Shaping a minibinder for 7-methyl-GTP pyrophosphatase

The target was 7-methyl-GTP pyrophosphatase, a nucleotide-hydrolysing enzyme from Pseudomonas aeruginosa. Its site was a largely polar surface of loops, bordered by helices and strands.

Target sequence: MPDLILASSSPYRRELLTRLRLPFESASPDIDESHRAGESAEELVRRLSASKAEALAGRYPQHLVIGSDQVAVLDGNILGKPHTPERAIQQLRDASGKSVTFLTGLALLNSASRRIQVACVPFTVHFRHLDESRIRRYVEAERPLDCAGSFKAEGLGVSLFRSTEGEDATSLVGLPLIRLVDMLLEEGVEIP

The binder was a 63-residue miniprotein that faced this site with two helices.

Starting binder: SKMTDKEIKEFAMEQFHEFPRDMYLEEGFNKEEMKKDFKVFEKEAGKEDPRFEKVFKEYEKKL

Co-folded model of the target and the binder:
């Protein structure tokens, strides 16, 4: 089995990948993550996922390299990580009573063969109506400042949802494990 | 925090590269406004782990 590299420093993606019980190392790709004019949200996450994996191909020439990227889409607008409490509060105000679709790009690069597999995995969250005090209490309690859409799905964030919709809830957290297993099987990795 | 110093530095680097995209996706960004927002971000990250504030102060010089 080729060694696995996670092209991400995200603690959420690392934690998710441990569920597959395969040894791996993490390395942070250094790429330009800017949105390009006219690029759709799906095109963006597919491109950046592939670029992150490809950025490490030279350092890891006999490896399977996993790249991923995620944005949230609300009312046709791409939302990134809020980074500050005020922006997190605003993202949740905007999402209140609405549906937010998370698009998670996933790439698996075989650096030896140069084969790359790329996917975009959607997952939709249907928010409850959220009043101002609830939003502020949530942001203070969980501080979801490094999470697109300003909530942590595997934590208190479930209290904000009316329901969810999608094939793979791990994609919402940050790494679509079901699709990643498909890609690994295609590369001949046995899982389980 | 259970992160090593190496993990802190690598996560900080990724956050720094994502910051303009996350904050200013739809409009041309204003460098002065971004610098002000980054200072707020530094302090908030420092509340999670003081090593983040130190590392992000270094990155602030590159804005």
């Amino acid at each position: 089995m080729p060694d696995l590299i996670l092209a991400s420093s995200s603690p959420y993606r690392r934690e998710l990948l441990t569920r597959l019980r395969l040894p791996f190392e993490s390395a942070s790709p250094d790429i330009d993550e800017s949105h390009r004019a006219g690029e759709s949200a799906e095109e963006l996450v597919r491109r950046l996922s592939a670029s992150k994996a490809e950025a490490l191909a030279g350092r890891y020439p006999q490896h399977l390299v996993i790249g991923s990227d995620q944005v949230a889409v609300l009312d046709g607008n791409i939302l990134g990580k809020p980074h500050t409490p005020e922006r997190a509060i605003q993202q949740l105000r905007d999402a209140s009573g609405k549906s937010v679709t998370f698009l998670t790009g996933l790439a698996l690069l075989n650096s030896a063969s140069r084969r790359i597999q790329v996917a975009c995995v959607p997952f939709t969250v249907h928010f409850r109506h959220l009043d101002e005090s609830r939003i502020r209490r949530y942001v203070e309690a969980e501080r979801p400042l490094d999470c697109a859409g300003s909530f942590k799905a595997e934590g208190l964030g479930v209290s904000l949802f009316r329901s969810t919709e999608g094939e793979d809830a791990t994609s919402l957290v940050g790494l679509p494990l079901i699709r990643l297993v498909d890609m690994l099987l295609e590369e001949g990795v046995e899982i389980p | 925090s259970k992160m090593t110093d190496k993990e802190i530095k690598e996560f900080a680097m990724e956050q720094f590269h994502e910051f303009p995209r996350d904050m200013y996706l739809e409009e041309g960004f204003n460098k002065e406004e971004m610098k002000k927002d980054f200072k707020v971000f530094e302090k908030e990250a420092g509340k999670e782990d003081p090593r983040f504030e130190k590392v992000f102060k270094e990155y602030e010089k590159k804005l």

On the target, one side of the site held S9, S10 and P11, next to an acidic stretch of D30, E33 and D69. The other held I78, L79, K81, H83 and R87, with R143 and D146 beyond. Each trial mutated the best design so far, which we'll call the incumbent. All structures and outcomes here were computed, and none was confirmed by experiment.

Trial 1. We began with E to Y at position 27, in the binder's first helix, where the glutamate had no lasting contact with the target. Judged against the incumbent, the variant's predicted hold was firmer, and it took over. The tyrosine found no steady partner either, while binder M13 slipped off target D30 and binder E14 stopped resting on target S28. The contacts did not explain the gain.

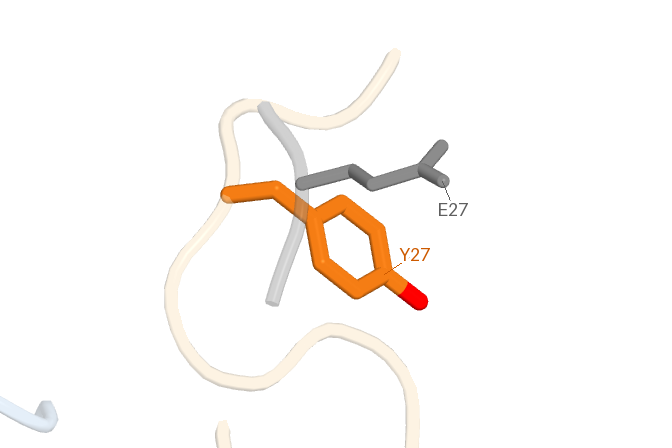
E to Y at position 27, with the old side chain gray and the new one orange; target residues, blue in these close-ups, are too distant to appear here. Each close-up shows one of several predicted models, with close polar atoms joined by dashes; a bond that most other predictions lack is treated as absent in the text.

Trial 2. Next came D to L at position 22, in the first helix, and E to S at position 44, in the second. Binder D22 had lain against target G80, K81 and H83, hydrogen-bonding to the K81 backbone and to H83. Binder E44 had touched target P85 and L145 and held R143 by a salt bridge and a backbone hydrogen bond. This binder was a weaker predicted hit than the incumbent and was dropped. It could not be placed reliably on the target. Leucine's side chain cannot hydrogen-bond, and serine is short and uncharged, so either mutation might have removed an anchor.

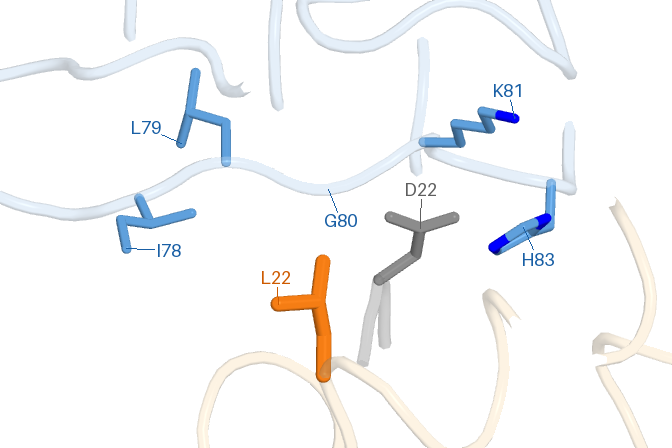
D to L at position 22, with target I78, L79, G80, K81 and H83.

Trial 3. This trial paired F to W at position 11 with E to K at position 48. Binder F11, in the first helix, had rested on target S9, S10 and P11, and binder E48, in the second, had formed a salt bridge with target R143. The variant was predicted to bind worse, so the incumbent stayed. The tryptophan kept the same neighbours, while the lysine paired with target D146 but came close to positively charged target K152. Binder E44 and K47 each lost a contact with target R143, and binder R21 left target L48. The charge reversal plausibly loosened the second helix, though it was not tested alone.

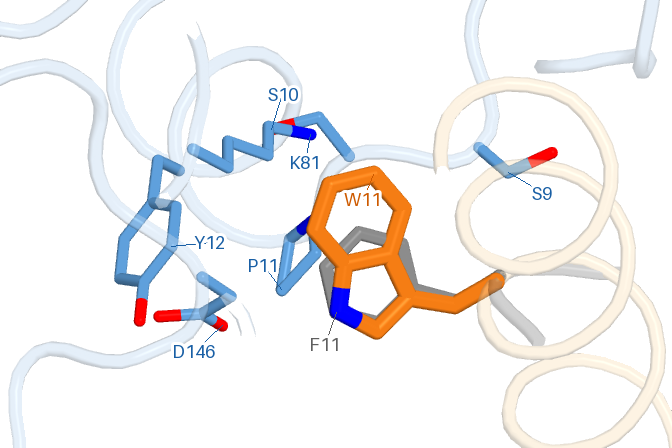
F to W at position 11, with target S9, S10, P11, Y12, K81 and D146.

Trial 4. Two first-helix glutamates changed: E to Q at position 18 and E to V at position 26. Binder E18 had bridged to target K81 while sitting near the like charges of target E33 and D69, and binder E26 had only grazed target I78. Under these mutations, predicted affinity went down, and neither was kept. The glutamine touched target E33 and hydrogen-bonded to K81, and the valine still just brushed I78. The salt bridge may have been worth more than the repulsion cost.

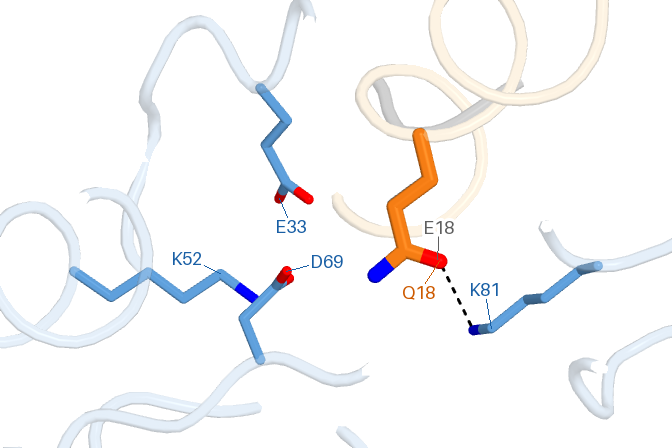
E to Q at position 18, with target E33, K52, D69 and K81.

Trial 5. The mutations were E to K at position 14 and E to F at position 44. Binder E14, in the first helix, had hydrogen-bonded to target S9, including its backbone, and binder E44 had gripped target R143 beside P85 and L145. The modelled hold was far looser than the incumbent's, and the variant was discarded. No dependable binding arrangement emerged. Lysine cannot accept hydrogen bonds as a carboxylate does, and phenylalanine cannot form a salt bridge, so both were suspects.

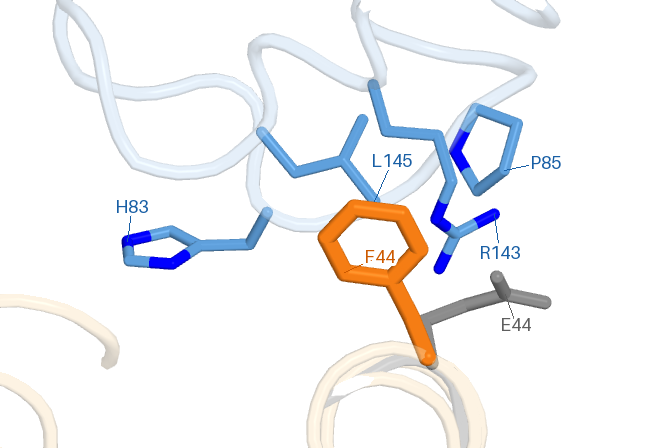
E to F at position 44, laid onto the earlier design's pose, with target H83, P85, R143 and L145.

Trial 6. Here the only mutation was L to I at position 25, where the first-helix leucine had leaned on target I78. The result was a weaker predicted hit, and leucine stayed. Isoleucine touched I78 too, and binder D37 gained a contact with target R87, so the contacts offered no clear cause for the decline.

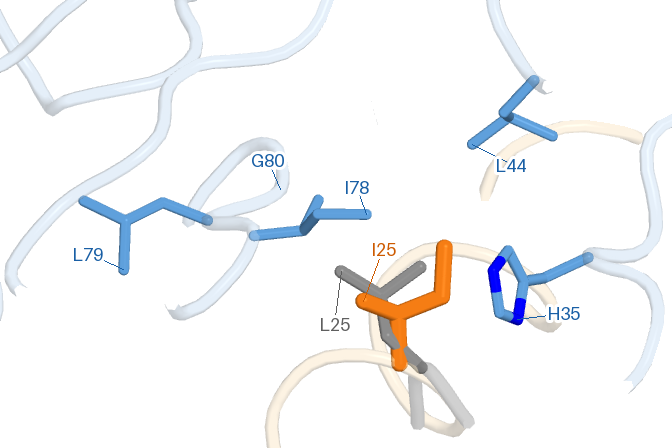
L to I at position 25, with target H35, L44, I78, L79 and G80.

Trial 7. F to W at position 11 returned, now with Q to L at position 15, one helical turn along. Binder F11 had covered target S9, S10 and P11, while binder Q15 had barely reached target H83 and D146. The variant was predicted to bind far better and became the incumbent. The tryptophan kept the old contacts, extended to target K81 and D146, and hydrogen-bonded to D146, as an indole NH can. The leucine settled against the same two residues. Together they probably filled this part of the site more snugly. Tryptophan had not reached so far in trial 3, so its effect seemed to depend on the accompanying mutation.

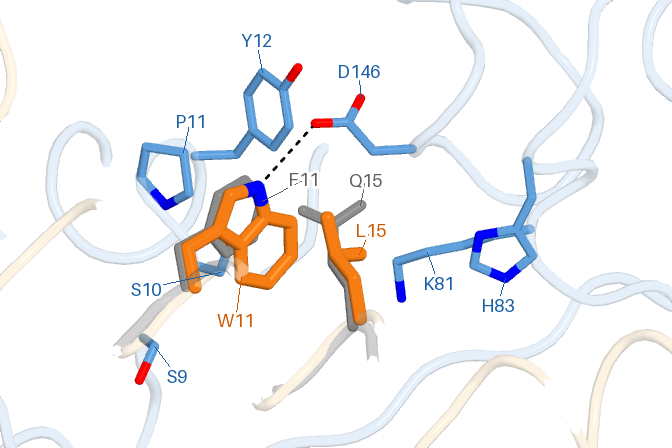
F to W at position 11 and Q to L at position 15, with target S9, S10, P11, K81, H83 and D146.

Trial 8. We then had F to D at position 19, in the first helix, and F to D at position 29, in a binder loop. These rings had rested on target H83 and R87, respectively. Computed affinity fell steeply, and the pair was rejected. Neither aspartate held a steady contact, and binder W11 lost target K81 and D146. Binder E26, Y27 and E33 all gained polar links to target R87, without making up the loss. Small charged groups were probably poor substitutes for broad rings, which may also have supported the binder's fold.

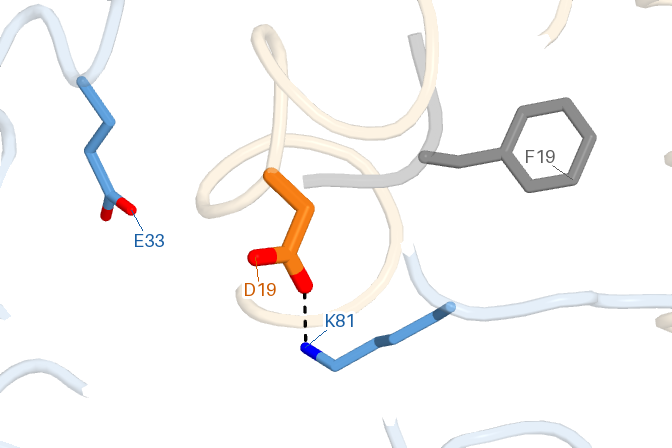
F to D at position 19, with the old binder laid onto the new pose, and target E33 and K81.

Trial 9. This trial combined E to K at position 7 with R to K at position 21, both in the first helix. Binder E7 had paired with target R14. Binder R21 had bridged to target E33 and D69 and hydrogen-bonded to the E33 backbone. The predicted hold was much looser, and the incumbent stood. The variant's position on the target was uncertain. Lysine at 7 would face a like charge, and lysine at 21 lacks arginine's forked tip for engaging two acids, so either could have been responsible.

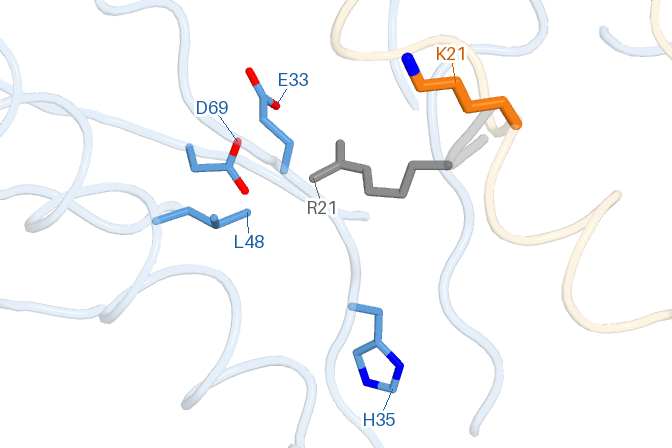
R to K at position 21, laid onto the earlier design's pose, with target E33, H35, L48 and D69.

Trial 10. The mutation was E to D at position 10, in the first helix. The glutamate had touched target S28 and shared a backbone hydrogen bond with target S9. This binder was a comparable predicted hit and did not replace the incumbent. The shorter aspartate only skimmed both serines, suggesting that those contacts carried little weight.

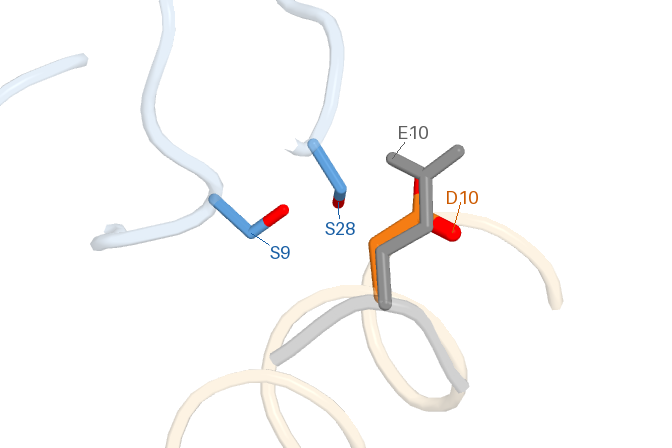
E to D at position 10, with target S9 and S28.

Trial 11. L to I at position 25 came up again, with the leucine now lying against target H35. The variant was expected to bind about equally, and leucine was retained. Isoleucine touched target I78 instead. With trial 6, this suggested that the swap offered no advantage and that its cost depended on the surrounding design.

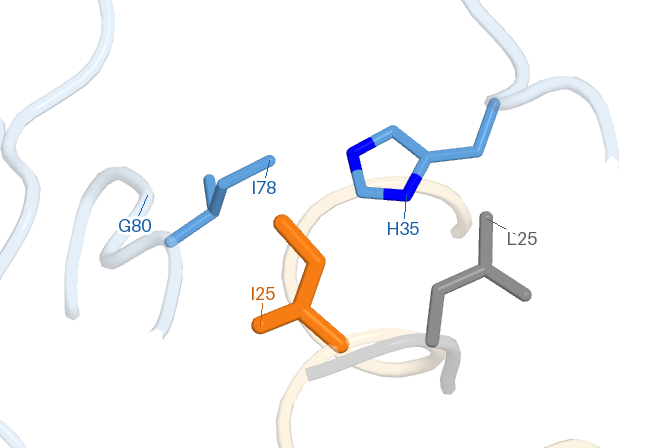
L to I at position 25, with target H35, I78 and G80.

Trial 12. Next were L to M at position 15 and E to A at position 26. Binder L15 had sat against target K81 and D146, while binder E26 had brushed target I78 and L79. Predicted affinity dropped sharply, and both were set aside. The methionine scarcely reached target H83 and D146, and the alanine had no lasting partner. Binder E14 gained target S8, but binder E10 and W11 lost their hydrogen bonds to target S9 and D146, respectively. Flexible methionine may have filled the space less well than leucine, although the alanine could also have contributed.

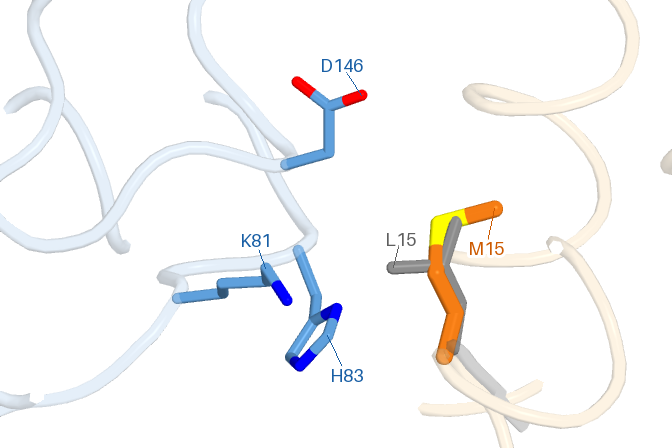
L to M at position 15, with target K81, H83 and D146.

Trial 13. This trial joined W to L at position 11 with E to K at position 14. Binder W11 had stretched from target S9, S10 and P11 to K81 and D146. Binder E14 had hydrogen-bonded to the target S9 backbone, near the like charge of target E33. Against the incumbent, the computed hold was far looser, and the variant was dropped. As in trial 5, no trustworthy placement emerged. That repetition cast suspicion on lysine at 14, but losing the large ring might have mattered too.

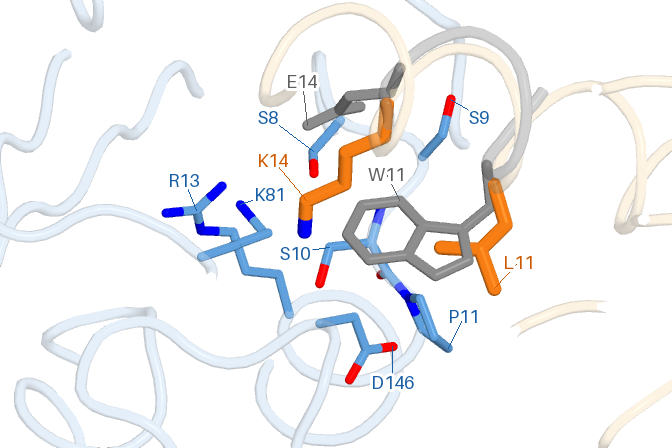
W to L at position 11 and E to K at position 14, laid onto the earlier design's pose, with target S8, S9, S10, P11, K81 and D146.

Trial 14. The mutations were W to Y at position 11 and E to V at position 26. The tryptophan had covered target S9 through P11, touched K81 and bonded to D146, and the glutamate had grazed target I78 and L79. This was a comparable predicted hit, so the incumbent remained. Tyrosine preserved the S9 through P11 contacts and the D146 hydrogen bond, and valine met target R87. Binder E10 lost its backbone bond to target S9, and binder L15 left target D146. Another aromatic ring apparently sufficed at 11, and the tolerated valine made position 18 the likelier cause in trial 4.

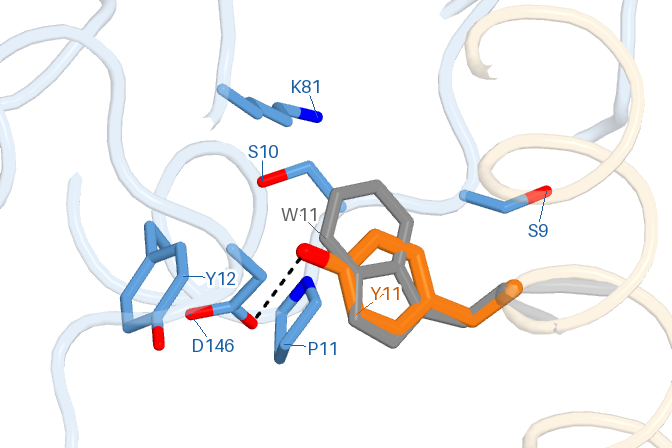
W to Y at position 11, with target S9, S10, P11, Y12, K81 and D146.

Trial 15. Here we had P to V at position 20 and F to M at position 41. Binder P20, in the first helix, had no regular target partner, and binder F41, in the second, had rested on target H83. The variant was predicted to bind better and became the incumbent. Valine likewise made no steady contact, and methionine kept H83. Binder M13 regained target D30, binder E14 reached target S8, and binder E10 traded its backbone bond with target S9 for another hydrogen bond to it. Binder W11 lost target K81 and its bond to D146, so those were apparently dispensable. Removing a proline may have regularised the helix, but methionine's share could not be separated.

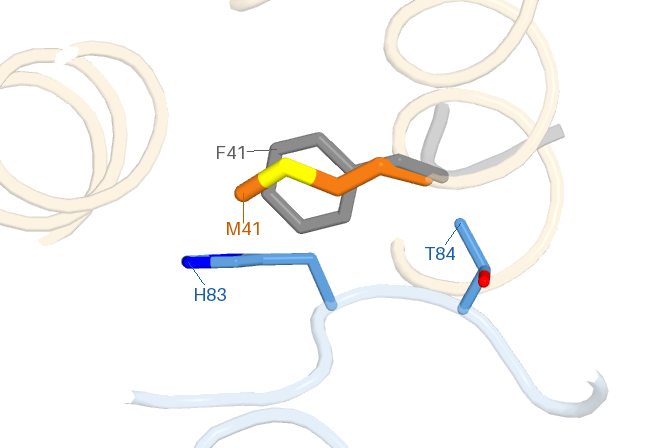
F to M at position 41, with target H83 and T84.

Trial 16. E to D at position 10 was now paired with M to F at position 23, also in the first helix. Binder E10 had bonded to target S9 and touched S28, and binder M23 had lain against target R87. Modelled affinity held steady, and neither mutation was adopted. Aspartate kept only S28, while phenylalanine maintained the R87 contact. Binder R21 left target L48, and binder E33 lost a salt bridge to target R87. Both mutated positions seemed to allow some latitude.

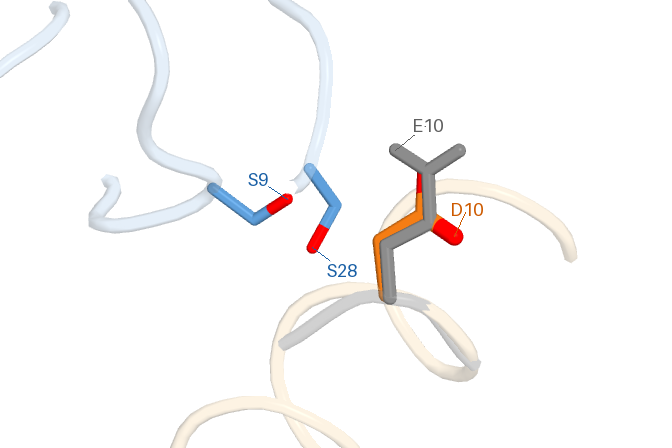
E to D at position 10, with target S9 and S28.

Trial 17. The mutations were Y to Q at position 24, in the first helix, and K to Q at position 47, in the second. Binder Y24 had just brushed target H35, and binder K47 had pressed against target R143 despite their like charges. The predicted hold was neither firmer nor looser, and the incumbent stayed. Glutamine at 24 grazed target S34, and glutamine at 47 hydrogen-bonded to R143. Replacing repulsion with a hydrogen bond brought no evident net benefit, perhaps because nearby binder acids already offset the charge.

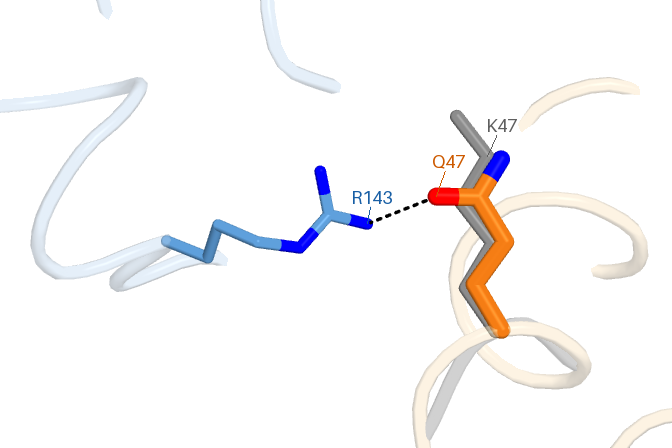
K to Q at position 47, with target R143.

The best design overall came from trial 15. It had a confidently modelled interface and was predicted to bind far better than the start. It carried F to W at position 11, Q to L at position 15, P to V at position 20, E to Y at position 27 and F to M at position 41.

Final binder: SKMTDKEIKEWAMELFHEFVRDMYLEYGFNKEEMKKDFKVMEKEAGKEDPRFEKVFKEYEKKL

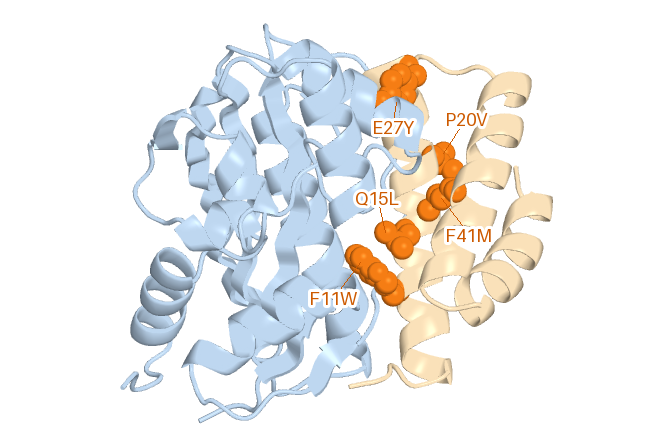
The whole final complex, with the target pale blue, the binder pale orange and the side chains that differ from the start as orange spheres.

So what did this target want? Most mutations came in pairs, so the lessons for single positions remained inferences. Along the binder's first helix, the predictions favored an aromatic ring at 11 over target S9 through P11, with leucine beside it at 15. They also favored a run of charged anchors: E14 for target S9, E18 for target K81, R21 for target E33 and D69, and D22 for the target K81 backbone and H83.

Elsewhere on the binder, they favored acids at 44 and 48 for target R143, nonpolar side chains at 19 and 41 against target H83, and leucine at 25 near target I78. Tyrosine at 27, which ended up against target R87, and valine at 20 belonged to improved designs despite making no steady contact when introduced. Binder positions 10, 23, 24 and 47 tolerated the replacements tried.

The predictions argued against placing lysine at binder positions 7, 14, 21 or 48, removing the acids at 18, 22 or 44, exchanging the rings at 19 and 29 for aspartate, or combining methionine at 15 with alanine at 26. Overall, they favored preserving the charged anchors and refining the nonpolar side chains around them.